# Side-chain preferences at the surface of a finger millet zinc-binding domain protein

The target is a reverse transcriptase zinc-binding domain-containing protein from Eleusine coracana subsp. coracana, possibly represented here by a single domain. Its site is a largely helical surface where aromatic side chains lie among arginines and lysines, and the binder is a 77-residue minibinder. All structures and binding outcomes described here are computed rather than measured.

Target sequence: MKPCFWGRCILSLIRESGRVGRLPKCRFFLWLVAHDRCWTADRLAHRGLEHPEKCPLCDQEDETIDHILVSCVFARQFWFSLLRQVGLQQLSPLPDNKCFMEWWKMASEAAGGLTSRGLNTLIILGAWILWNHRNRCVFDGVSPSLAAALVQAGEERYLWELAGAKGFILFDSPAP

Starting binder: DEEFEDFIDMLASMTEIMAESGASEEQREEANRLMDEKIERFKNGESMDDLLEEFLDELFDIYLDTPEMLRKFLKFM

The two are predicted to dock like this:
């Protein structure tokens, strides 16, 4: 087994992105992602819960955490739209990106400098929104909606900014 | 030390988040005993991530022992 995460502790990376009002649950989620301990379909089945046979967001491929967060067509559309809002759509995952942590690393390195701090915070937020949207589909029977996920991401970004997530400031005034 | 602070924060977060759907006083006392054990083992040199994985499994046994409780937790997450 080999970590996909820069060889760094995920908690250290999250700490560098700042603290937000919902960070404890999001931090816990990302720790689970980094340690491959998310409750995927097979874990749900072992606990007696209903689980989808296919990804609840795209209904095309098997559910894994990497699929939900990066390779799913729903996820790729979500990232493109979210990153476009900050002028970084060129960093969106491509169809052959299969590992969420590896894509995140490459995108962060490509952004570079202070922009990478804001990007990391946005990727943390986006992953959290995708996970929550997936859970609504699984547990509440909600149909996947890109528009709803993007609205939630905007609302959550605003709340994180109010709570002091300063990385987003780096996107407010792109230099000419 | 930032690693120790991260460790303490995550132990507390796991406990608080997993108890969100309701925890008896007895369950909270057991979780706190386990948290103190993990802190002592960390101070004695054991790996933060290994201790967190062990603690997570123990909290599942304490708090998330039914499909309905697990469903509430996953939905809350």
């Amino acid at each position: 087994m080999k970590p996909c995460f820069w060889g760094r502790c995920i908690l250290s990376l999250i700490r560098e992105s700042g603290r937000v009002g919902r960070l404890p649950k999001c931090r816990f989620f990302l720790w689970l992602v980094a340690h491959d301990r998310c409750w995927t379909a097979d874990r749900l089945a072992h606990r007696g819960l209903e689980h989808p046979e296919k990804c609840p967001l795209c209904d095309q491929e098997d559910e894994t955490i990497d699929h939900i967060l990066v390779s799913c067509v729903f996820a790729r559309q979500f990232w493109f739209s979210l990153l476009r809002q900050v002028g970084l759509q060129q960093l969106s995952p491509l169809p052959d990106n299969k590992c969420f942590m590896e894509w995140w690393k490459m995108a962060s390195e490509a952004a570079g400098g202070l922009t990478s701090r804001g990007l990391n915070t946005l990727i943390i937020l986006g992953a959290w929104i995708l996970w929550n949207h997936r859970n609504r589909c699984v547990f509440d029977g909600v149909s996947p909606s890109l528009a709803a996920a993007l609205v939630q991401a905007g609302e959550e970004r605003y709340l994180w900014e109010l709570a002091g997530a300063k990385g987003f400031i780096l996107f407010d005034s792109p230099a000419p | 030390d930032e690693e120790f602070e991260d460790f303490i924060d995550m132990l507390a977060s796991m406990t608080e988040i997993m108890a969100e759907s309701g925890a008896s006083e007895e369950q909270r006392e057991e979780a706190n005993r386990l948290m103190d054990e993990k802190i002592e083992r960390f101070k004695n040199g054991e790996s933060m991530d290994d201790l967190l994985e062990e603690f997570l499994d123990e909290l599942f046994d304490i708090y998330l022992d039914t499909p309905e409780m697990l469903r509430k937790f996953l939905k809350f997450m």

At the outset, binder helix 1 lies against target L11, R27 and F28, helix 3 crosses target W31, R37 and W39, and helix 4 reaches target F139. Each trial makes one or more substitutions in the running best, initially the starting binder, and is compared with it.

## Helix 4 and its neighbours

The binder carrying K75→R shows essentially no change in predicted affinity. Like the lysine, the arginine rests against target F139, and it adds a hydrogen bond to that residue's backbone and a salt bridge to target D140. These bring no evident benefit, and the lysine stays.

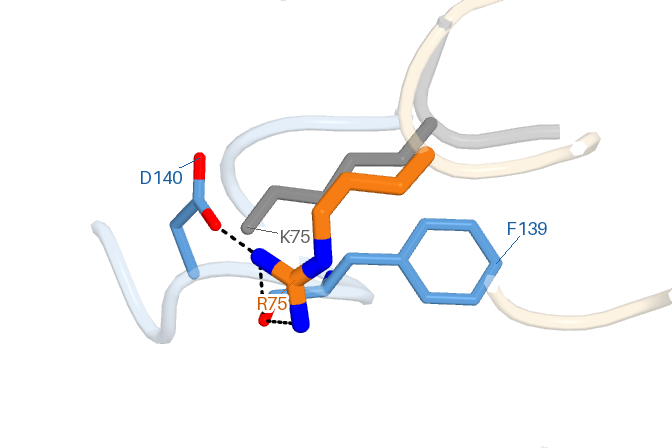
K75→R beside target F139 and D140, with the old side chain in gray, the new in orange and target residues in blue. Here and below, any dashes link polar atoms that lie close in one sampled model; a bond that most other predictions lack is treated as absent in the text.

Modelling M18→I, L64→Q and F73→M together suggests far poorer binding. Binder position 18 loses its contact with target F28, while position 73, formerly against target F28 and W39, only grazes W39. Position 64 has no lasting contact in either form. Uncovering F28 may be the cause, but the substitutions cannot be separated, and none is kept.

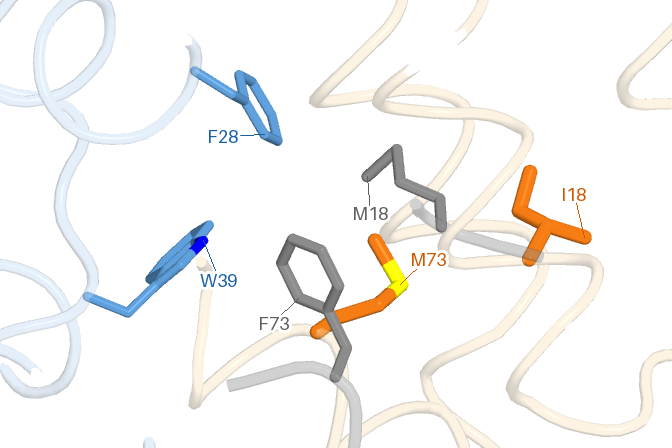
F73→M and M18→I with target F28 and W39.

For L74→R, the predicted effect on binding is unfavorable. The leucine lies against target W39 and F139; the arginine exchanges W39 for target L44 and comes close to target R134. Repulsion between like charges plausibly contributes, and the leucine is retained.

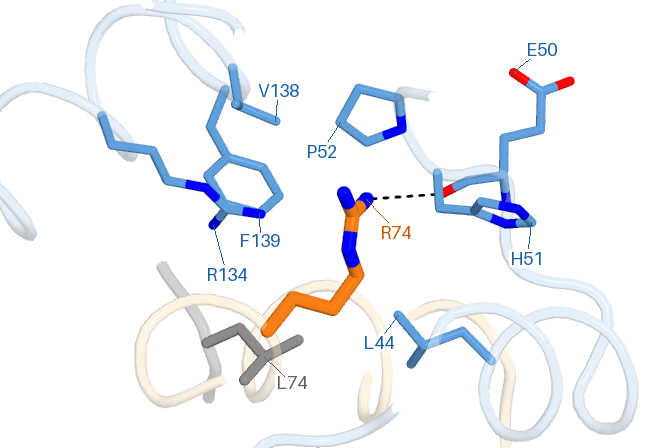
L74→R among target residues including L44, R134 and F139.

## Helices 1 and 3 along the aromatic surface

With D6→Y, D49→S and P67→F, predicted binding deteriorates sharply. Originally, binder D6 forms a salt bridge with target R15, binder D49 hydrogen-bonds to target W31 and H35, and binder P67 touches target L49. The variant cannot be placed reliably on the target, so its contacts offer no explanation, and it is set aside.

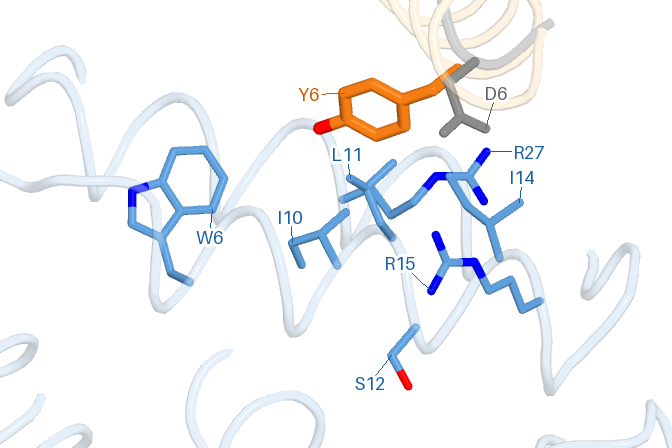
D6→Y near target L11, R15 and R27.

The M10→Y variant is predicted to be much the weaker binder. The methionine fits among target L11, R27, F28 and W31. Tyrosine loses F28, and binder M48 also parts from target L11. A flexible chain apparently suits this space better than a rigid ring, so methionine remains.

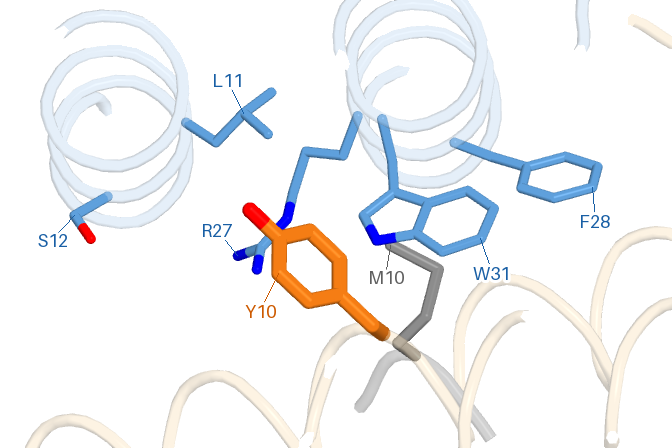
M10→Y with target L11, R27, F28 and W31.

Applied together, E2→P, S47→D and L56→Y are predicted to benefit binding. Binder position 2 still touches target R15, and position 47 still makes no persistent contact. At position 56, leucine meets target F28, R37 and W39, whereas tyrosine spans F28, W31, L32 and R37 and hydrogen-bonds to W39. A broad ring with a polar tip is a plausible source of the gain, although it is not tested alone. This design becomes the running best.

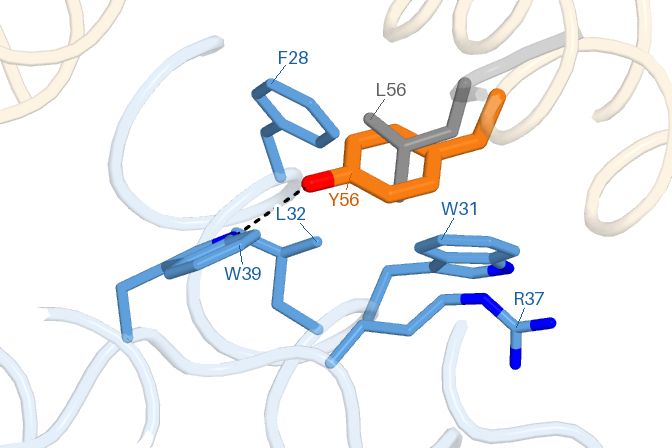
L56→Y amid target F28, W31, L32, R37 and W39.

The binder carrying I17→L, Y56→W and M77→V shows about the same computed affinity as the running best. Binder position 17 withdraws from target P24, K25 and F28, and position 77 moves from target F28 and F29 to L32 and W131. The tryptophan covers much of the tyrosine's site and hydrogen-bonds to the backbone of target R37. Gains and losses may cancel, and nothing is adopted.

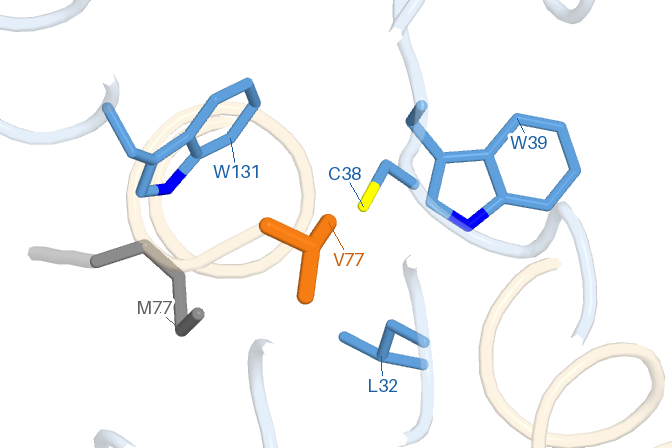
M77→V near target L32 and W131, with the old binder laid onto the new pose.

Evaluating M14→L, L70→Q and F76→N suggests poorer binding. Binder position 14 keeps target F28 but loses W31, and position 70 gives up target W39 and R47, scarcely reaching L49. Position 76 retains only its backbone hydrogen bond to target K25. Reduced nonpolar cover of the target's tryptophans could explain the decline, and the set is discarded.

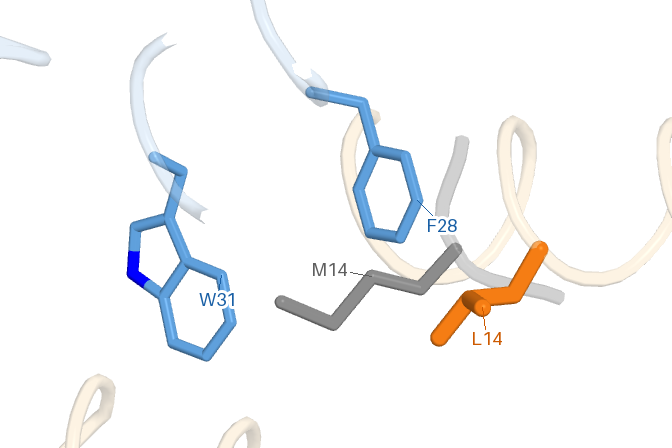
M14→L with target F28 and W31.

For Y56→V, P67→Y and K75→M, the computed verdict is unfavorable. Valine loses the tyrosine's contacts with target F28 and R37 and its hydrogen bond to target W39. Binder Y67 reaches target E50 and F139, and binder M75 adds target N135. The result fits a preference for a large ring at position 56 without isolating it, and the running best stands.

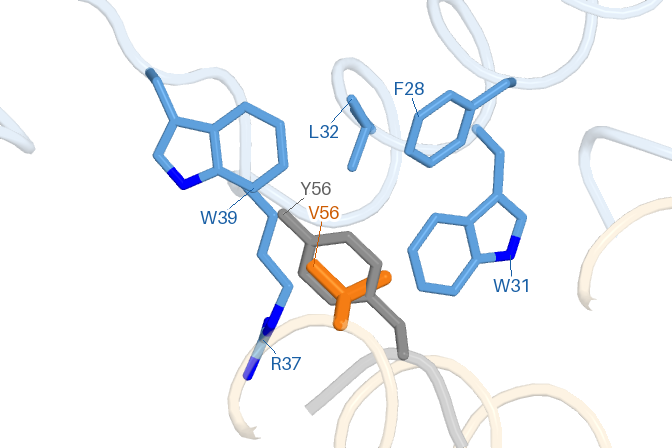
Y56→V with target F28, W31, L32, R37 and W39.

With F60→E, predicted binding improves. The phenylalanine simply leans on target W39. Glutamate preserves that contact, hydrogen-bonds to the same residue and forms salt bridges with target R43 and R47. A carboxylate thus appears to suit this basic patch better than a hydrophobic ring, and the variant becomes the running best.

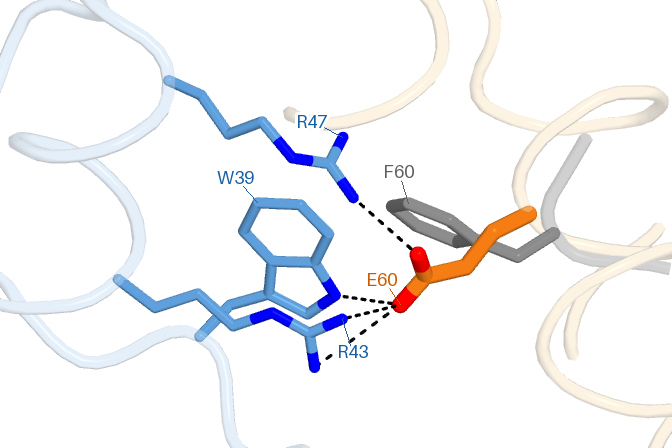
F60→E with target W39, R43 and R47.

## The C-terminal end and nearby contacts

The M77→L variant is predicted to be neither stronger nor weaker. The binder's last residue shifts from target F28 and F29 to K25, suggesting that its original packing is dispensable. Methionine is kept.

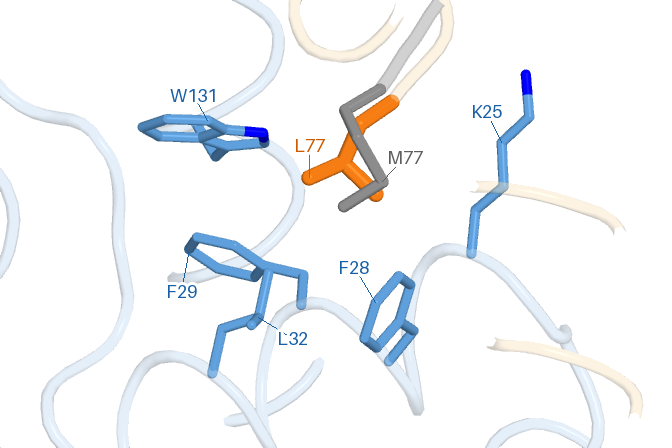
M77→L near target K25, F28 and F29.

Applied to the present running best, K75→R is predicted to be neutral. Arginine again supplements contact with target F139 by bonding to its backbone and pairing with target D140. Competition from water may offset these polar interactions, and the substitution is not taken up.

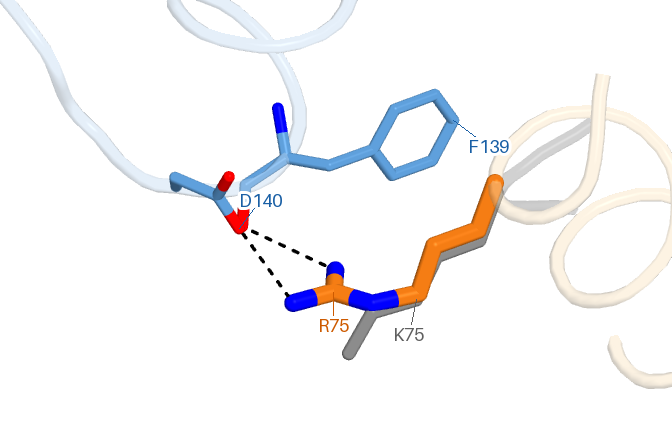
K75→R with target F139 and D140.

The binder carrying I17→V, L70→F and K75→R shows a loss of predicted affinity. Valine keeps the isoleucine's partners, target P24, K25 and F28; phenylalanine extends from target W39 to R47 and L49; and arginine behaves as before. Elsewhere, binder M10 loses target F28. Since K75→R is neutral alone, suspicion falls on the other substitutions, though their own contacts do not explain the loss. All are dropped.

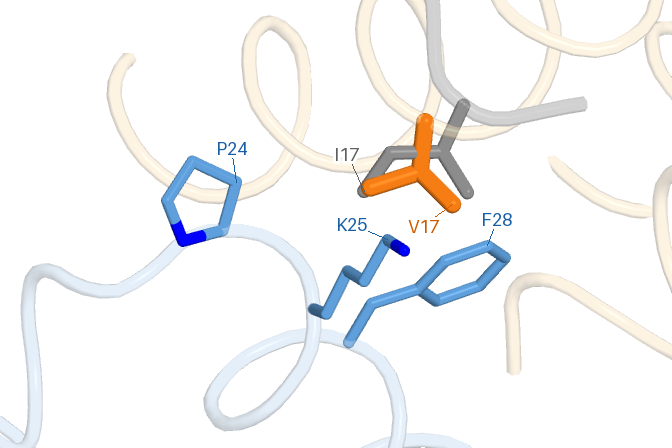
I17→V with target P24, K25 and F28.

Modelling F76→Q suggests little change in binding. The ring's contact with target K25 disappears, but the backbone hydrogen bond survives, and binder E20 gains a salt bridge to that lysine. The ring seems inessential, though the running best retains it.

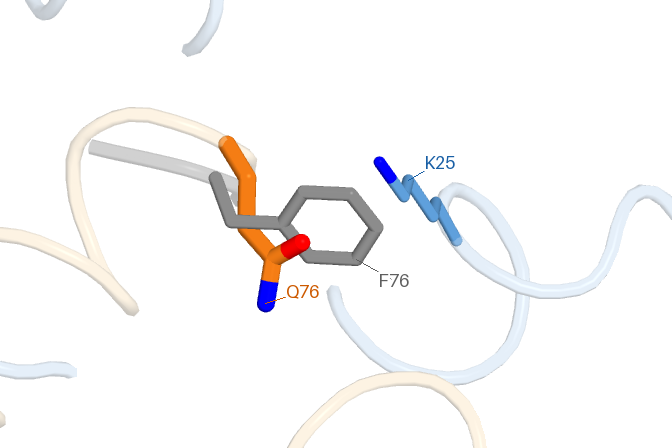
F76→Q beside target K25.

## Around target R37 and W39

For D50→E, E53→R and E60→D, the prediction is neutral. Binder position 50 remains off the interface. Position 53 still touches target W31, H35 and R37, but its salt bridge to R37 becomes a meeting of like charges. Aspartate at position 60 loses the hydrogen bond to target W39 while still pairing with target R43 and R47, so charge may be what matters there. The set is not carried forward.

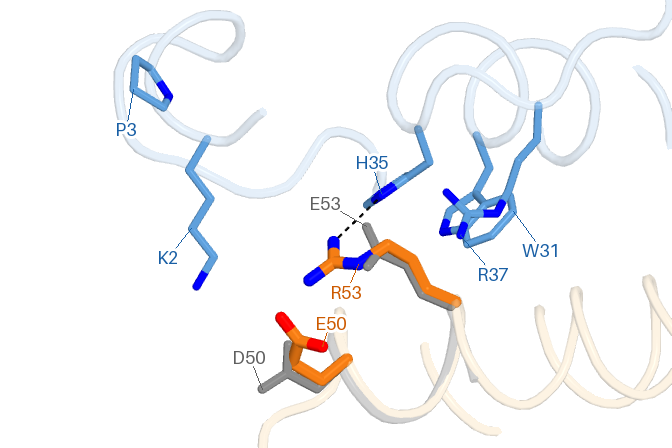
E53→R and D50→E near target K2, W31, H35 and R37.

With L74→G, predicted binding persists largely unchanged. Glycine leaves target W39 and only brushes N135 and F139, while binder F73 picks up the contact with W39. The earlier penalty for arginine therefore more likely reflects its charge or bulk than the missing leucine, which stays.

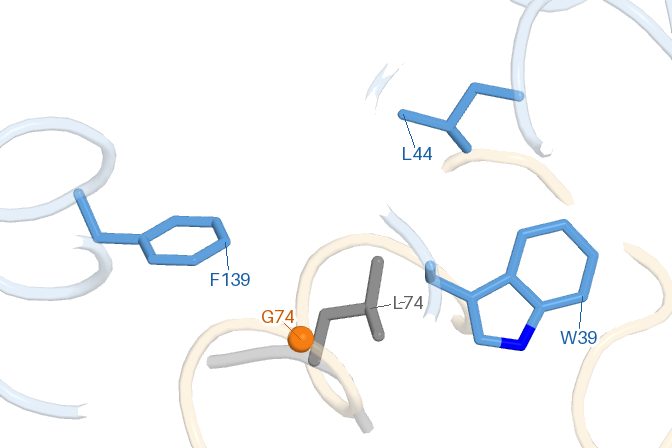
L74→G with target W39, L44 and F139.

The D47→N variant is predicted to bind about as well as the running best. Neither side chain holds a contact with the target. Binder E60 loses its salt bridge to target R47 without apparent cost, and the substitution is not retained.

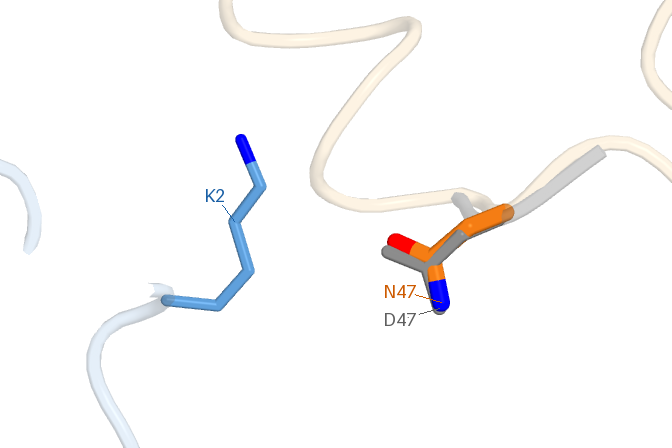
D47→N near target K2.

## The complete interface

The best design overall carries E2→P, S47→D, L56→Y and F60→E. It is predicted to bind better than the starting binder, and its interface is modelled with confidence.

Final binder: DPEFEDFIDMLASMTEIMAESGASEEQREEANRLMDEKIERFKNGEDMDDLLEEFYDELEDIYLDTPEMLRKFLKFM

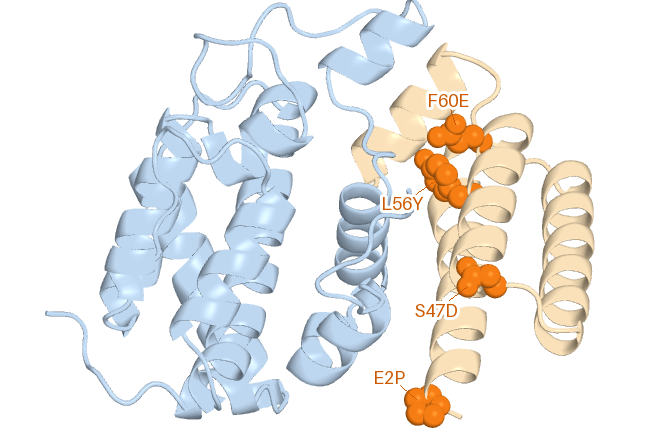
The whole final complex, with the target in pale blue, the binder in pale orange and side chains that differ from the start as orange spheres.

The predictions favor close nonpolar cover of target F28 and W31, with acidic residues facing the neighbouring arginines. The clearest preferences are for flexible methionine over tyrosine at binder position 10 and for a carboxylate at position 60, beside target W39, R43 and R47. Grouped substitutions give more tentative support to a large aromatic at position 56 and to keeping binder M14, M18, L70 and F73, along with binder D6 opposite target R15.

Binder positions 47, 75, 76 and 77 tolerate the single replacements tried, as does position 74 when reduced to glycine. The predictions argue against a bulky ring at position 10, arginine at position 74 near target R134, and combinations that strip packing from the target's aromatic surface.